The target is a poly(A) polymerase from Eubacteriales, and the sequence used here may represent a single domain of the protein. Its binding site is a helical surface bordered by strands. The binder is a nanobody (VHH) of 125 residues, and both chains are numbered sequentially, without an antibody numbering scheme. All structures and binding effects described here are computed, not measured.

Target sequence: MTLENISNIDGLFAVINQCTGNVELISDEGDCINLKSRLAQYMTVAGAFSDGYIRSLRLRVEKDEDKVRIFDFILSGEAEK

Starting nanobody: EVQLVESGGGLVQPGGSLRLSCAASGVTSSTNIMGWFRQAPGKGREFVATHYLLPTVDRTNYADSVKGRFTISRDNAGNSVYLQMNSLRAEDTAVYYCLFIEIIPGDYDEPHSYWGQGTQVTVSS

A model of the two together, with the target as the first chain:
């Protein structure tokens, strides 16, 4: 799933940490990075989003329940706060 | 291409009821999300309700401001979503937009979002 225009990065990782299945970042080259790891989350913030804003993020989400959690975060407007 | 047709808006007195309808055509995936958003004059767009239809999840979600008053439902045979609005208040006055998100199956599901043109709901005595 592709997420766009996220300014609430802390909220995004809080939602990802509530997920019960795997959540992985997909790079433009197709590399997969496990976002449930604290180190991977830290490296993502430090490396890709230095301006505190995520323009586009592509995720692989294993469980439908976790897809709902992430969609609720986006659709409720929490991602833009 | 998905197209959405909204109906059911209008003028109603406080405490009254309205039922909004949204029919989607051109749908190619059985995995989708349908919902309602609203925008009052001078305000940003506000989440109202969603219905998730995923392979292992069938779930609804509501904004706190409408819980107990609004009910989202879906036509099982088609790609229509409804919003039953009861106990309407002046603060419910807004343009209501239908949202349709089509999820294309894959390693990372690609959502395609579609919005209706909106239907005006006015709650005034």

The helical part of the site combines hydrophobic Val68, Phe71 and Leu75 with acidic Asp64, Glu65 and Asp72, basic Lys67 and polar Ser76. The strands contribute Met1, Thr2, Ile26, Arg58 and Arg60. In the starting model, the nanobody's CDR2 loop lies against the helical surface, supported by CDR1 and framework residues, while CDR3 extends to the strands.

Each variant is made from, and compared with, the working design, meaning the best design found up to that point. Initially this is the starting nanobody.

## Variant 1: D107P

The D107P variant is predicted to associate with the target more readily than the starting nanobody. Asp107, in CDR3, only grazes target Arg60, and proline does the same, so the contacts do not explain the gain. Proline restricts the backbone and might help shape the loop. D107P is carried forward.

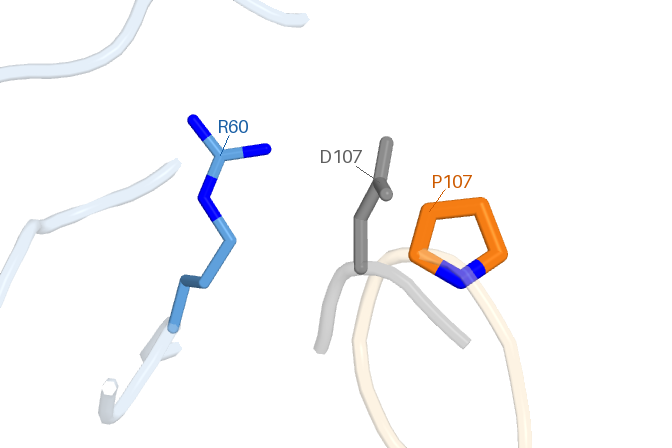
D107P beside target Arg60, with the old side chain in gray, the new one in orange and the target residue in blue. Each close-up shows one of several predicted models, with close polar atoms joined by dashes; a bond that most other predictions lack is treated as absent in the text.

## Variant 2: Y52L

In the Y52L variant, predicted binding is far weaker than in the working design. Tyr52 of CDR2 rests against target Val68, Phe71 and Asp72, and hydrogen-bonds to the backbone and side chain of Asp72. Leucine has neither the ring nor the hydroxyl, which probably explains why the variant cannot be placed reliably on the target. Tyr52 is retained.

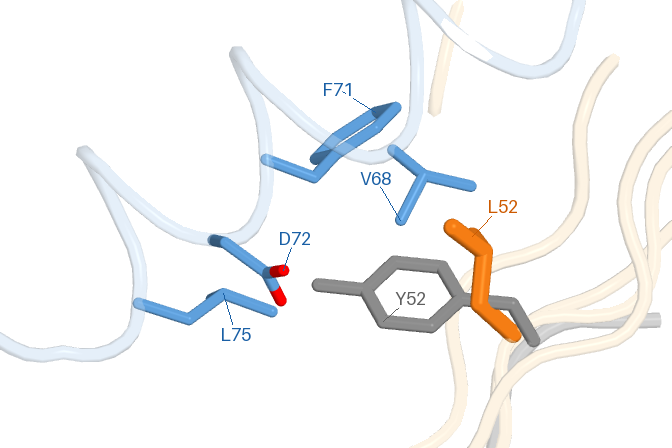
Y52L laid onto the earlier design's pose, with target Val68, Phe71, Asp72 and Leu75.

## Variant 3: I33Y/E110D

After I33Y/E110D, the nanobody is expected to hold the target far more loosely, and the pair is discarded. In the working design, Ile33 of CDR1 lies against target Phe71, while Glu110 of CDR3 only brushes target Thr2. The variant yields no dependable binding geometry. Tyrosine may crowd Phe71, but its effect cannot be separated from that of the shorter acid.

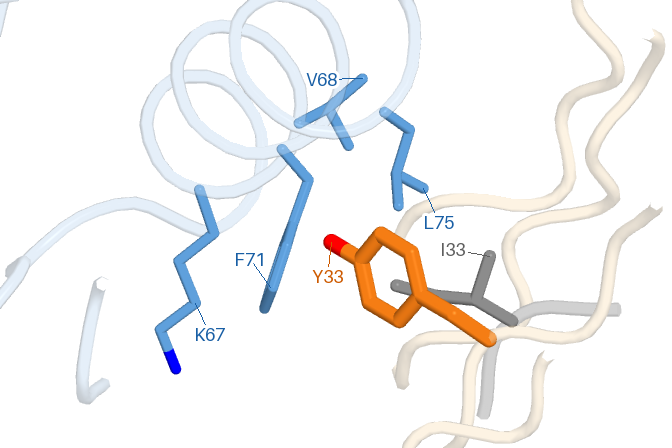
I33Y with target Lys67, Val68, Phe71 and Leu75.

## Variant 4: Y52Q

If Y52Q is introduced, the working design remains by far the better predicted binder. Glutamine can form hydrogen bonds, but it is shorter than tyrosine and offers no aromatic face to target Val68 and Phe71. No reliable complex emerges, suggesting that polarity alone cannot reproduce the way tyrosine engages target Asp72.

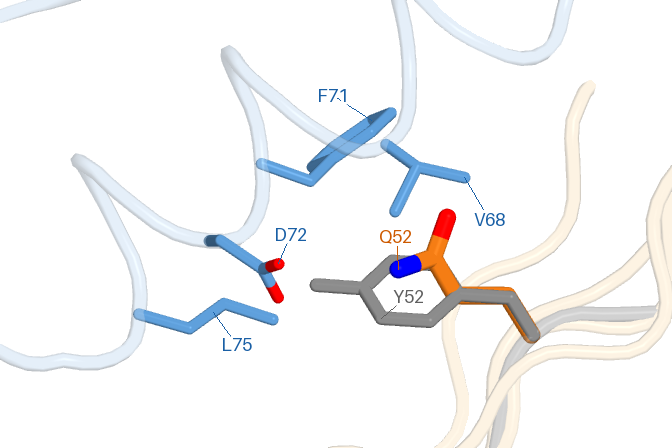
Y52Q superimposed on the earlier pose, with target Val68, Phe71, Asp72 and Leu75.

## Variant 5: D109G

The D109G variant is predicted to associate less readily than the working design and is not kept. Asp109 of CDR3 forms a salt bridge with target Lys67, whereas glycine makes no persistent contact. Loss of the charge pair is the simplest interpretation, although added loop flexibility could contribute.

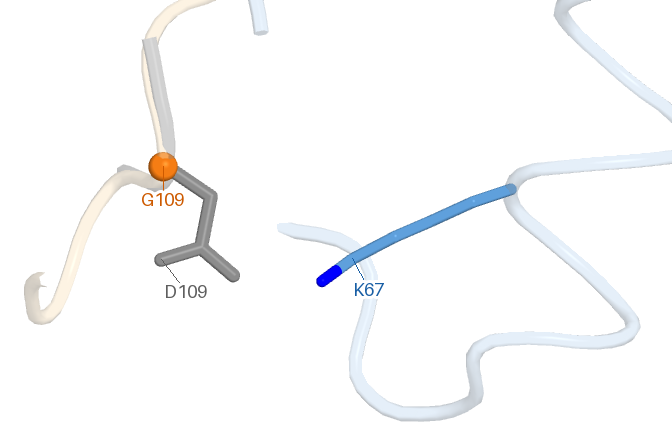
D109G beside target Lys67.

## Variant 6: T50V/P111L

In the T50V/P111L variant, computed binding is stronger than in the working design. Thr50 of CDR2 only skims target Asp72 and Leu75, but valine, with a methyl in place of the hydroxyl, settles against Leu75. In CDR3, Leu111 covers target Met1 and Phe71 as proline does.

Elsewhere, binder Tyr52 gains contact with target Leu75 and binder Leu54 with target Lys67, while binder Ile101 loses its contact with Leu75. A better hydrophobic match at position 50 is plausible, though this comparison alone cannot assign the credit. Both substitutions are carried forward.

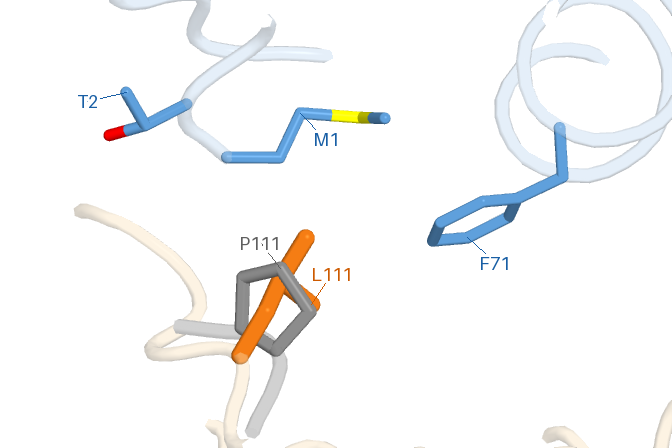
P111L with target Met1, Thr2 and Phe71.

## Variant 7: Y52F/V57Y

After Y52F/V57Y, the modelled hold on the target is far looser, and the working design stands. Phenylalanine removes the hydroxyl through which Tyr52 bonds to target Asp72. Tyrosine adds bulk where Val57, also in CDR2, meets target Asp64, Glu65 and Val68. The variant has no well-defined placement, and either substitution, or both, could be responsible.

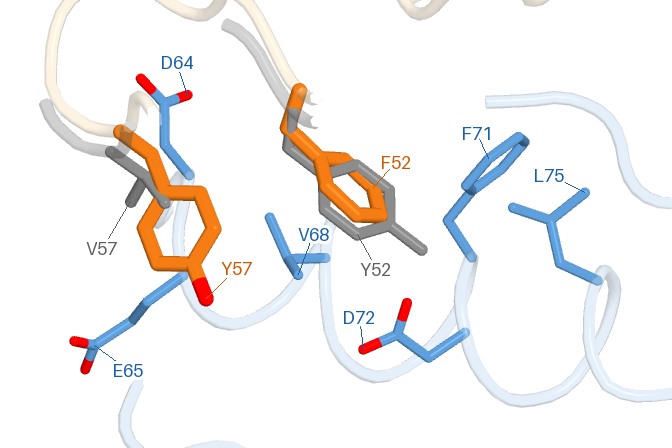
Y52F/V57Y with target Asp64, Glu65, Val68, Phe71, Asp72 and Leu75.

## Variant 8: T56R/D109E

If T56R/D109E is made, the working design is expected to remain the better binder. Thr56 of CDR2 hydrogen-bonds to target Asp64 through both backbone and side chain. Arginine keeps the backbone bond and leans on Asp64, but forms no salt bridge. Glu109 preserves the salt bridge to target Lys67, while binder Leu54 and Ile103 lose their packing against target Lys67 and Phe71, respectively. The longer side chains may fit less well despite suitable charges, but neither is tested alone.

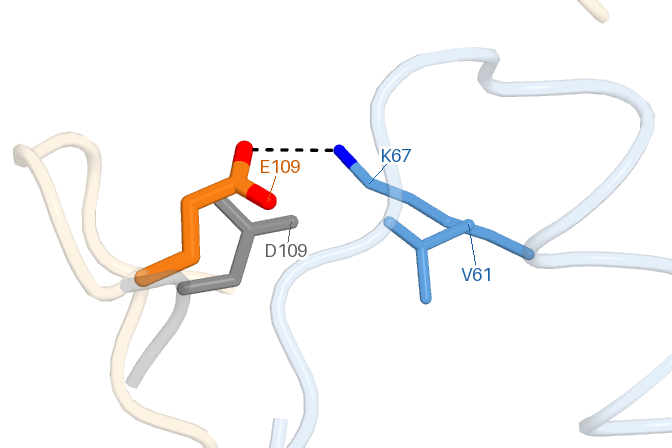
D109E with target Val61 and Lys67.

## Variant 9: P107E

The P107E variant is predicted to associate about as readily as the working design. Glutamate turns a glancing contact with target Arg60 into a salt bridge. Its benefit may be offset by the cost of desolvating the charges or of losing proline's rigidity. Pro107 stays.

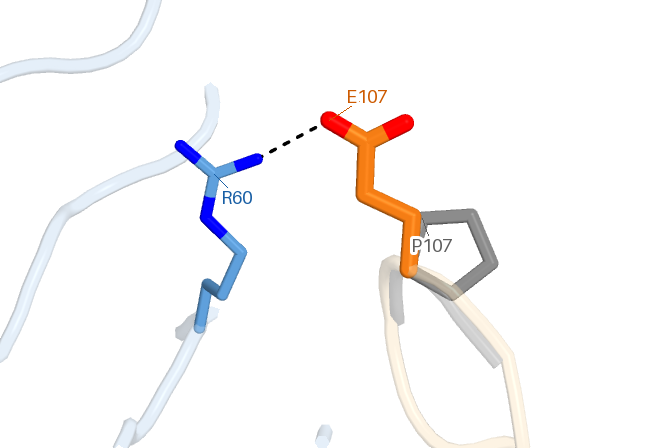
P107E beside target Arg60.

## Variant 10: V57F

In the V57F variant, predicted binding is weaker than in the working design. Phenylalanine meets the same target residues as valine, namely Asp64, Glu65 and Val68, so no lost contact accounts for the decline. A large nonpolar ring may be poorly suited to this mostly acidic patch. Val57 is retained.

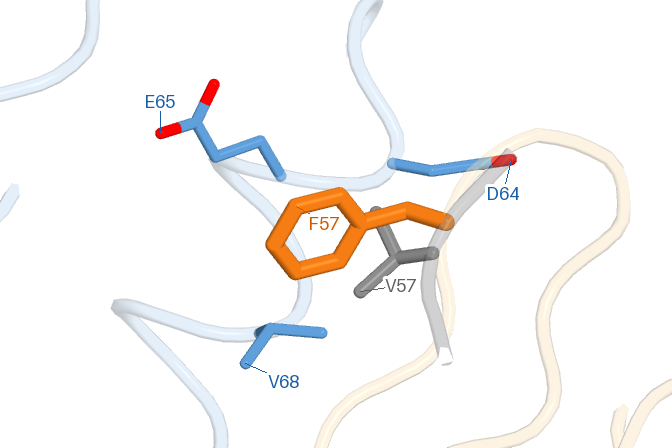
V57F with target Asp64, Glu65 and Val68.

## Variant 11: Y52W/L111M

After Y52W/L111M, the nanobody is predicted to hold on far more loosely, and neither substitution is kept. The variant cannot be positioned with confidence. Tryptophan is bulkier than tyrosine and may be unable to reproduce its bonding to target Asp72. Methionine could in principle cover target Met1 and Phe71 as Leu111 does, but its share in the loss is unknown.

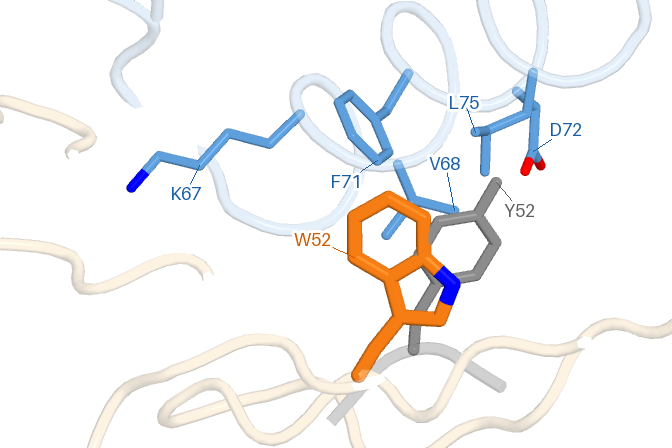
Y52W with target Lys67, Val68, Phe71, Asp72 and Leu75.

## Variant 12: L111P

If L111P restores the original proline, the variant roughly matches the working design as a predicted binder. Both residues lie against target Met1 and Phe71. Binder Glu110 gains packing with Met1 and hydrogen bonds to target Thr2, while binder Tyr52 and Leu54 lose target Leu75 and Lys67, respectively. Because the reversion is about neutral, T50V probably supplies most of the gain from T50V/P111L. Leu111 remains in place.

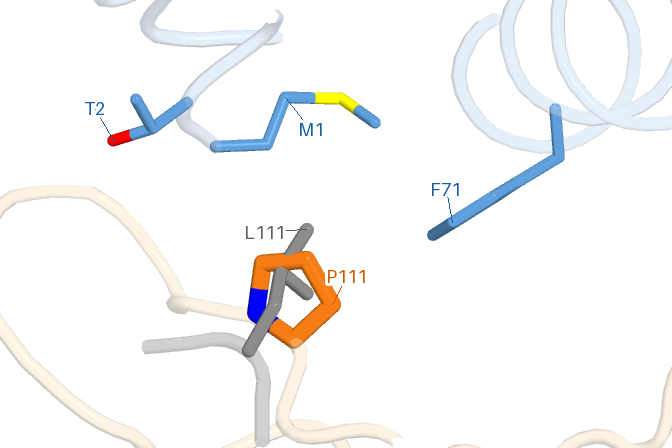
L111P with target Met1, Thr2 and Phe71.

## Variant 13: Y52K

The Y52K variant is expected to associate far less readily than the working design and is discarded. Lysine could in principle pair with target Asp72, yet no trustworthy bound arrangement results. A flexible, charged chain appears to be a poor replacement for a ring that, in the working design, also spans target Val68, Phe71 and Leu75.

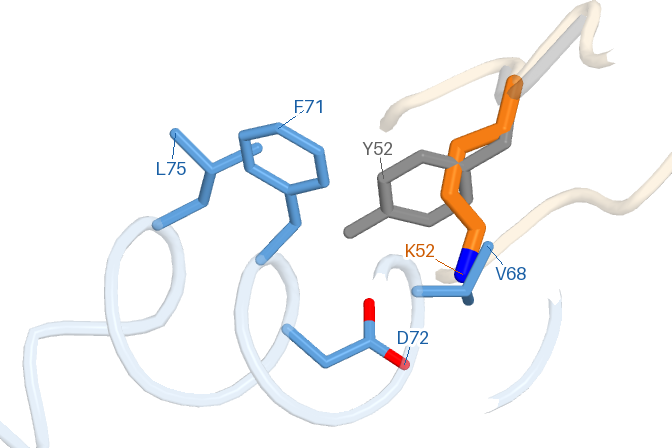
Y52K laid onto the earlier pose, with target Val68, Phe71, Asp72 and Leu75.

## Variant 14: L54V/D109T

In the L54V/D109T variant, computed binding is far weaker, so the working design is unchanged. Leu54 of CDR2 contacts target Asp64, Lys67 and Val68, and Asp109 pairs with the same lysine. Valine has less reach and threonine has no charge, so together they may release Lys67 from both loops. This is conjecture, since the variant's position on the target is unresolved.

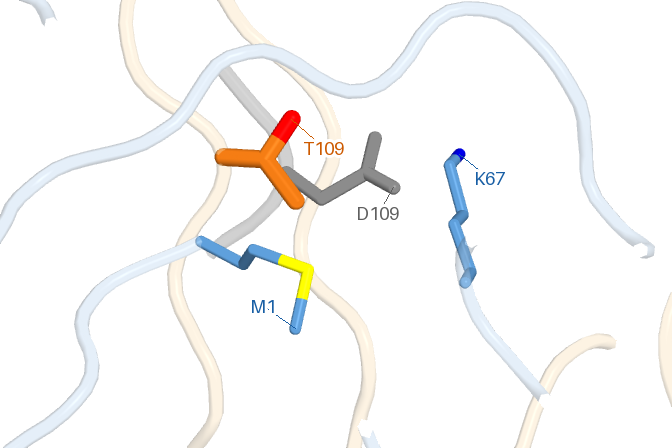
D109T superimposed on the earlier pose, with target Met1 and Lys67.

## Variant 15: L54F/P55F

After L54F/P55F, the predicted hold on the target is far looser, and the pair is set aside. Phe54 keeps the contacts of leucine and adds target Phe71, while binder Ile103 loses its own contact with that ring. Phe55, like proline, scarcely reaches target Asp64. These modest changes do not explain so large a loss, which may instead reflect crowding or an altered CDR2 shape.

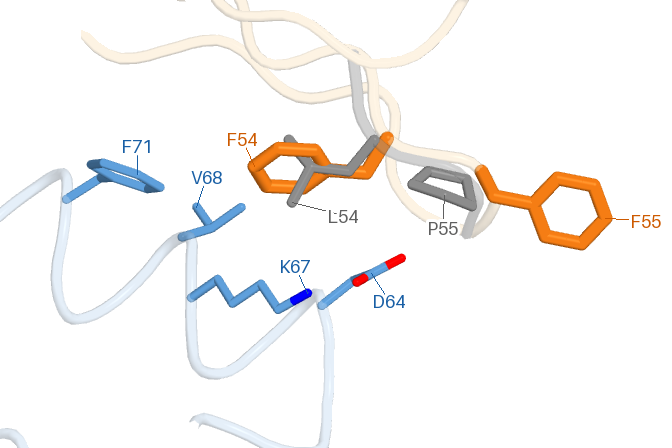
L54F/P55F with target Asp64, Lys67, Val68 and Phe71.

## Variant 16: R59N

If R59N is introduced, the variant is expected to bind about as well as the working design. Arg59 of CDR2 makes only marginal contact with target Glu65, and asparagine is similarly peripheral to target Val68. Binder Leu54 loses contact with target Lys67 at no evident cost. Position 59 seems to contribute little in this background, and arginine is kept.

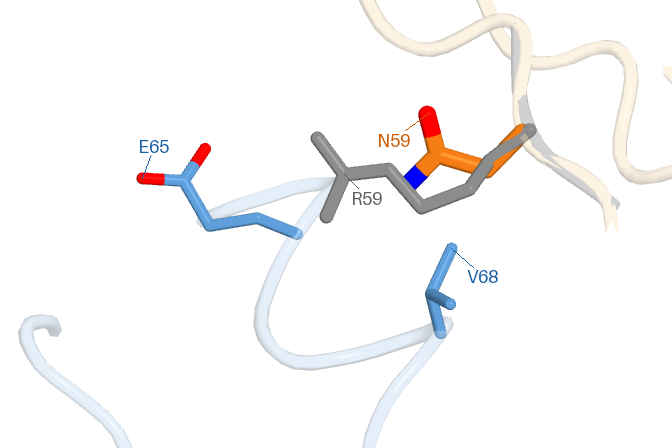
R59N with target Glu65 and Val68.

## Variant 17: Y52L

The Y52L variant, now made with Val50 and Leu111 present, is again predicted to associate far less readily than the working design. Leucine cannot supply tyrosine's hydrogen bonds to target Asp72, and no credible complex is obtained. The added packing of Val50 against target Leu75 apparently does not compensate, and Tyr52 stays.

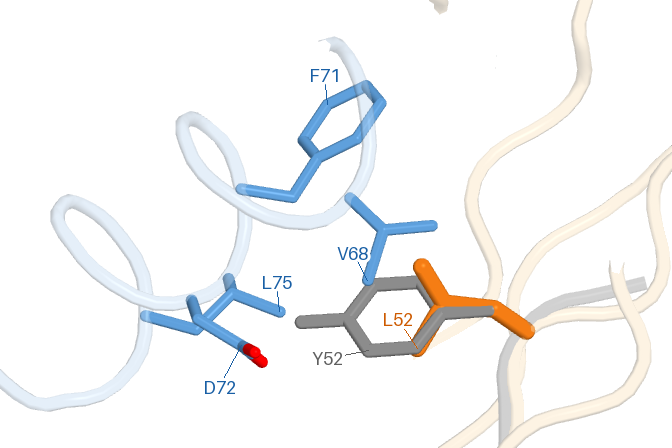
Y52L overlaid on the earlier pose, with target Val68, Phe71, Asp72 and Leu75.

## Variant 18: L54M

In the L54M variant, modelled binding is about as strong as in the working design, which keeps Leu54. Methionine retains target Asp64, Lys67 and Val68 and gains Phe71, as binder Ile103 loses it. The same exchange occurs in L54F/P55F, suggesting that the large loss there has another source, such as the rigid ring at position 54 or the replacement of Pro55.

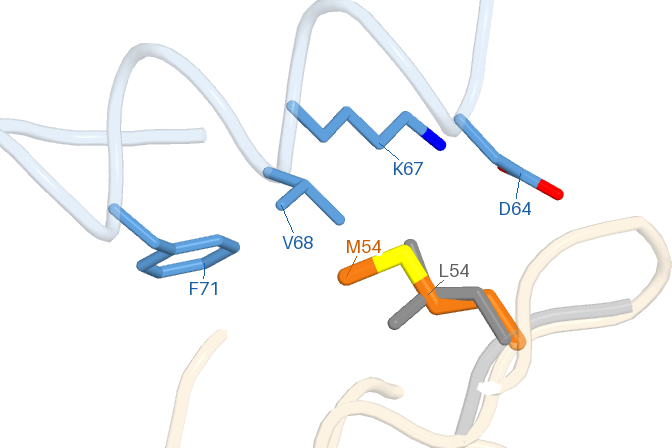
L54M with target Asp64, Lys67, Val68 and Phe71.

## Variant 19: Y108E

After Y108E, the nanobody is predicted to hold the target more tightly than the working design does. Tyr108 of CDR3 lies against target Ile26 and Arg58 on the strands. Glutamate preserves the contact with Ile26 and forms a salt bridge with Arg58, so the gain probably comes from adding a complementary charge while retaining packing. Y108E is adopted.

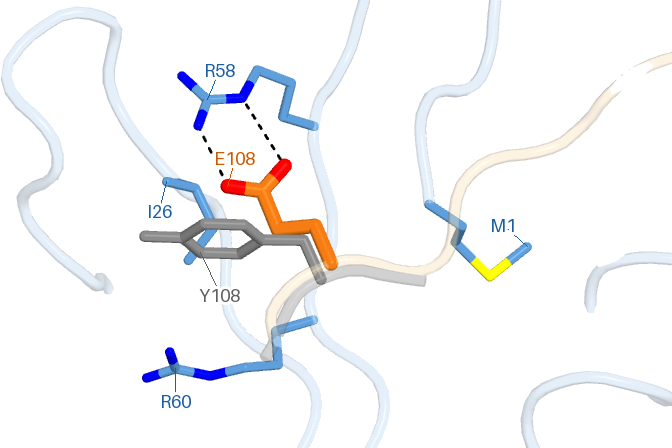
Y108E with target Met1, Ile26, Arg58 and Arg60.

## The resulting design

The best design overall is D107P/T50V/P111L/Y108E. It is predicted to bind far better than the starting nanobody, although confidence in its modelled interface is moderate.

Final nanobody: EVQLVESGGGLVQPGGSLRLSCAASGVTSSTNIMGWFRQAPGKGREFVAVHYLLPTVDRTNYADSVKGRFTISRDNAGNSVYLQMNSLRAEDTAVYYCLFIEIIPGPEDELHSYWGQGTQVTVSS

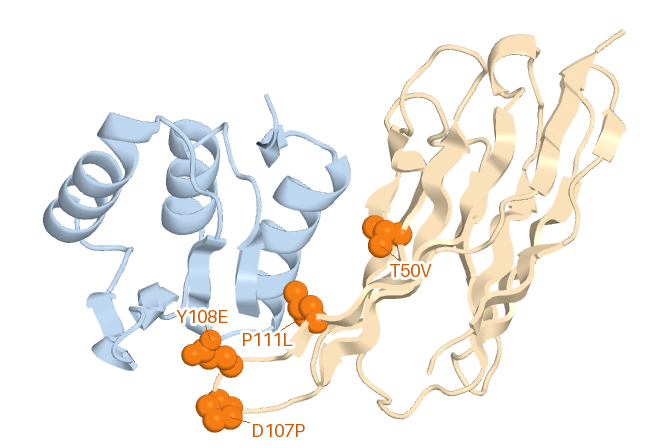
The whole final complex, with the target in pale blue, the nanobody in pale orange and the side chains that differ from the start as orange spheres.

## What the target asks of a binder

Above all, the predictions favor tyrosine at binder position 52, where it joins packing against target Val68, Phe71 and Leu75 to hydrogen bonding with Asp72. Leucine, glutamine and lysine are each strongly disfavored. Phenylalanine and tryptophan also fare badly, though only tested alongside other substitutions.

Around this anchor, the models favor aliphatic side chains: Val50 against target Leu75, leucine or methionine at position 54, and valine at position 57. Binder Ile33 and Ile103, with leucine or proline at position 111, cover target Phe71, and framework Phe37 meets Leu75. Every variant that introduces an aromatic ring at position 33, 54, 55 or 57 has weaker predicted binding, although only V57F isolates the effect. In the final model, polar support comes from binder Thr56 bonding to target Asp64, and from a hydrogen bond by binder Asn61 and a salt bridge by binder Arg59 to target Asp72.

In CDR3, the predictions favor Glu108 and Asp109 opposite target Arg58 and Lys67, with either proline or glutamate at position 107. They argue against replacing Tyr52, removing the charge at position 109 or adding aromatic bulk along the helical surface. They also caution against valuing a new contact for its own sake, since neither the salt bridge of P107E nor the extra reach of L54M improves computed binding.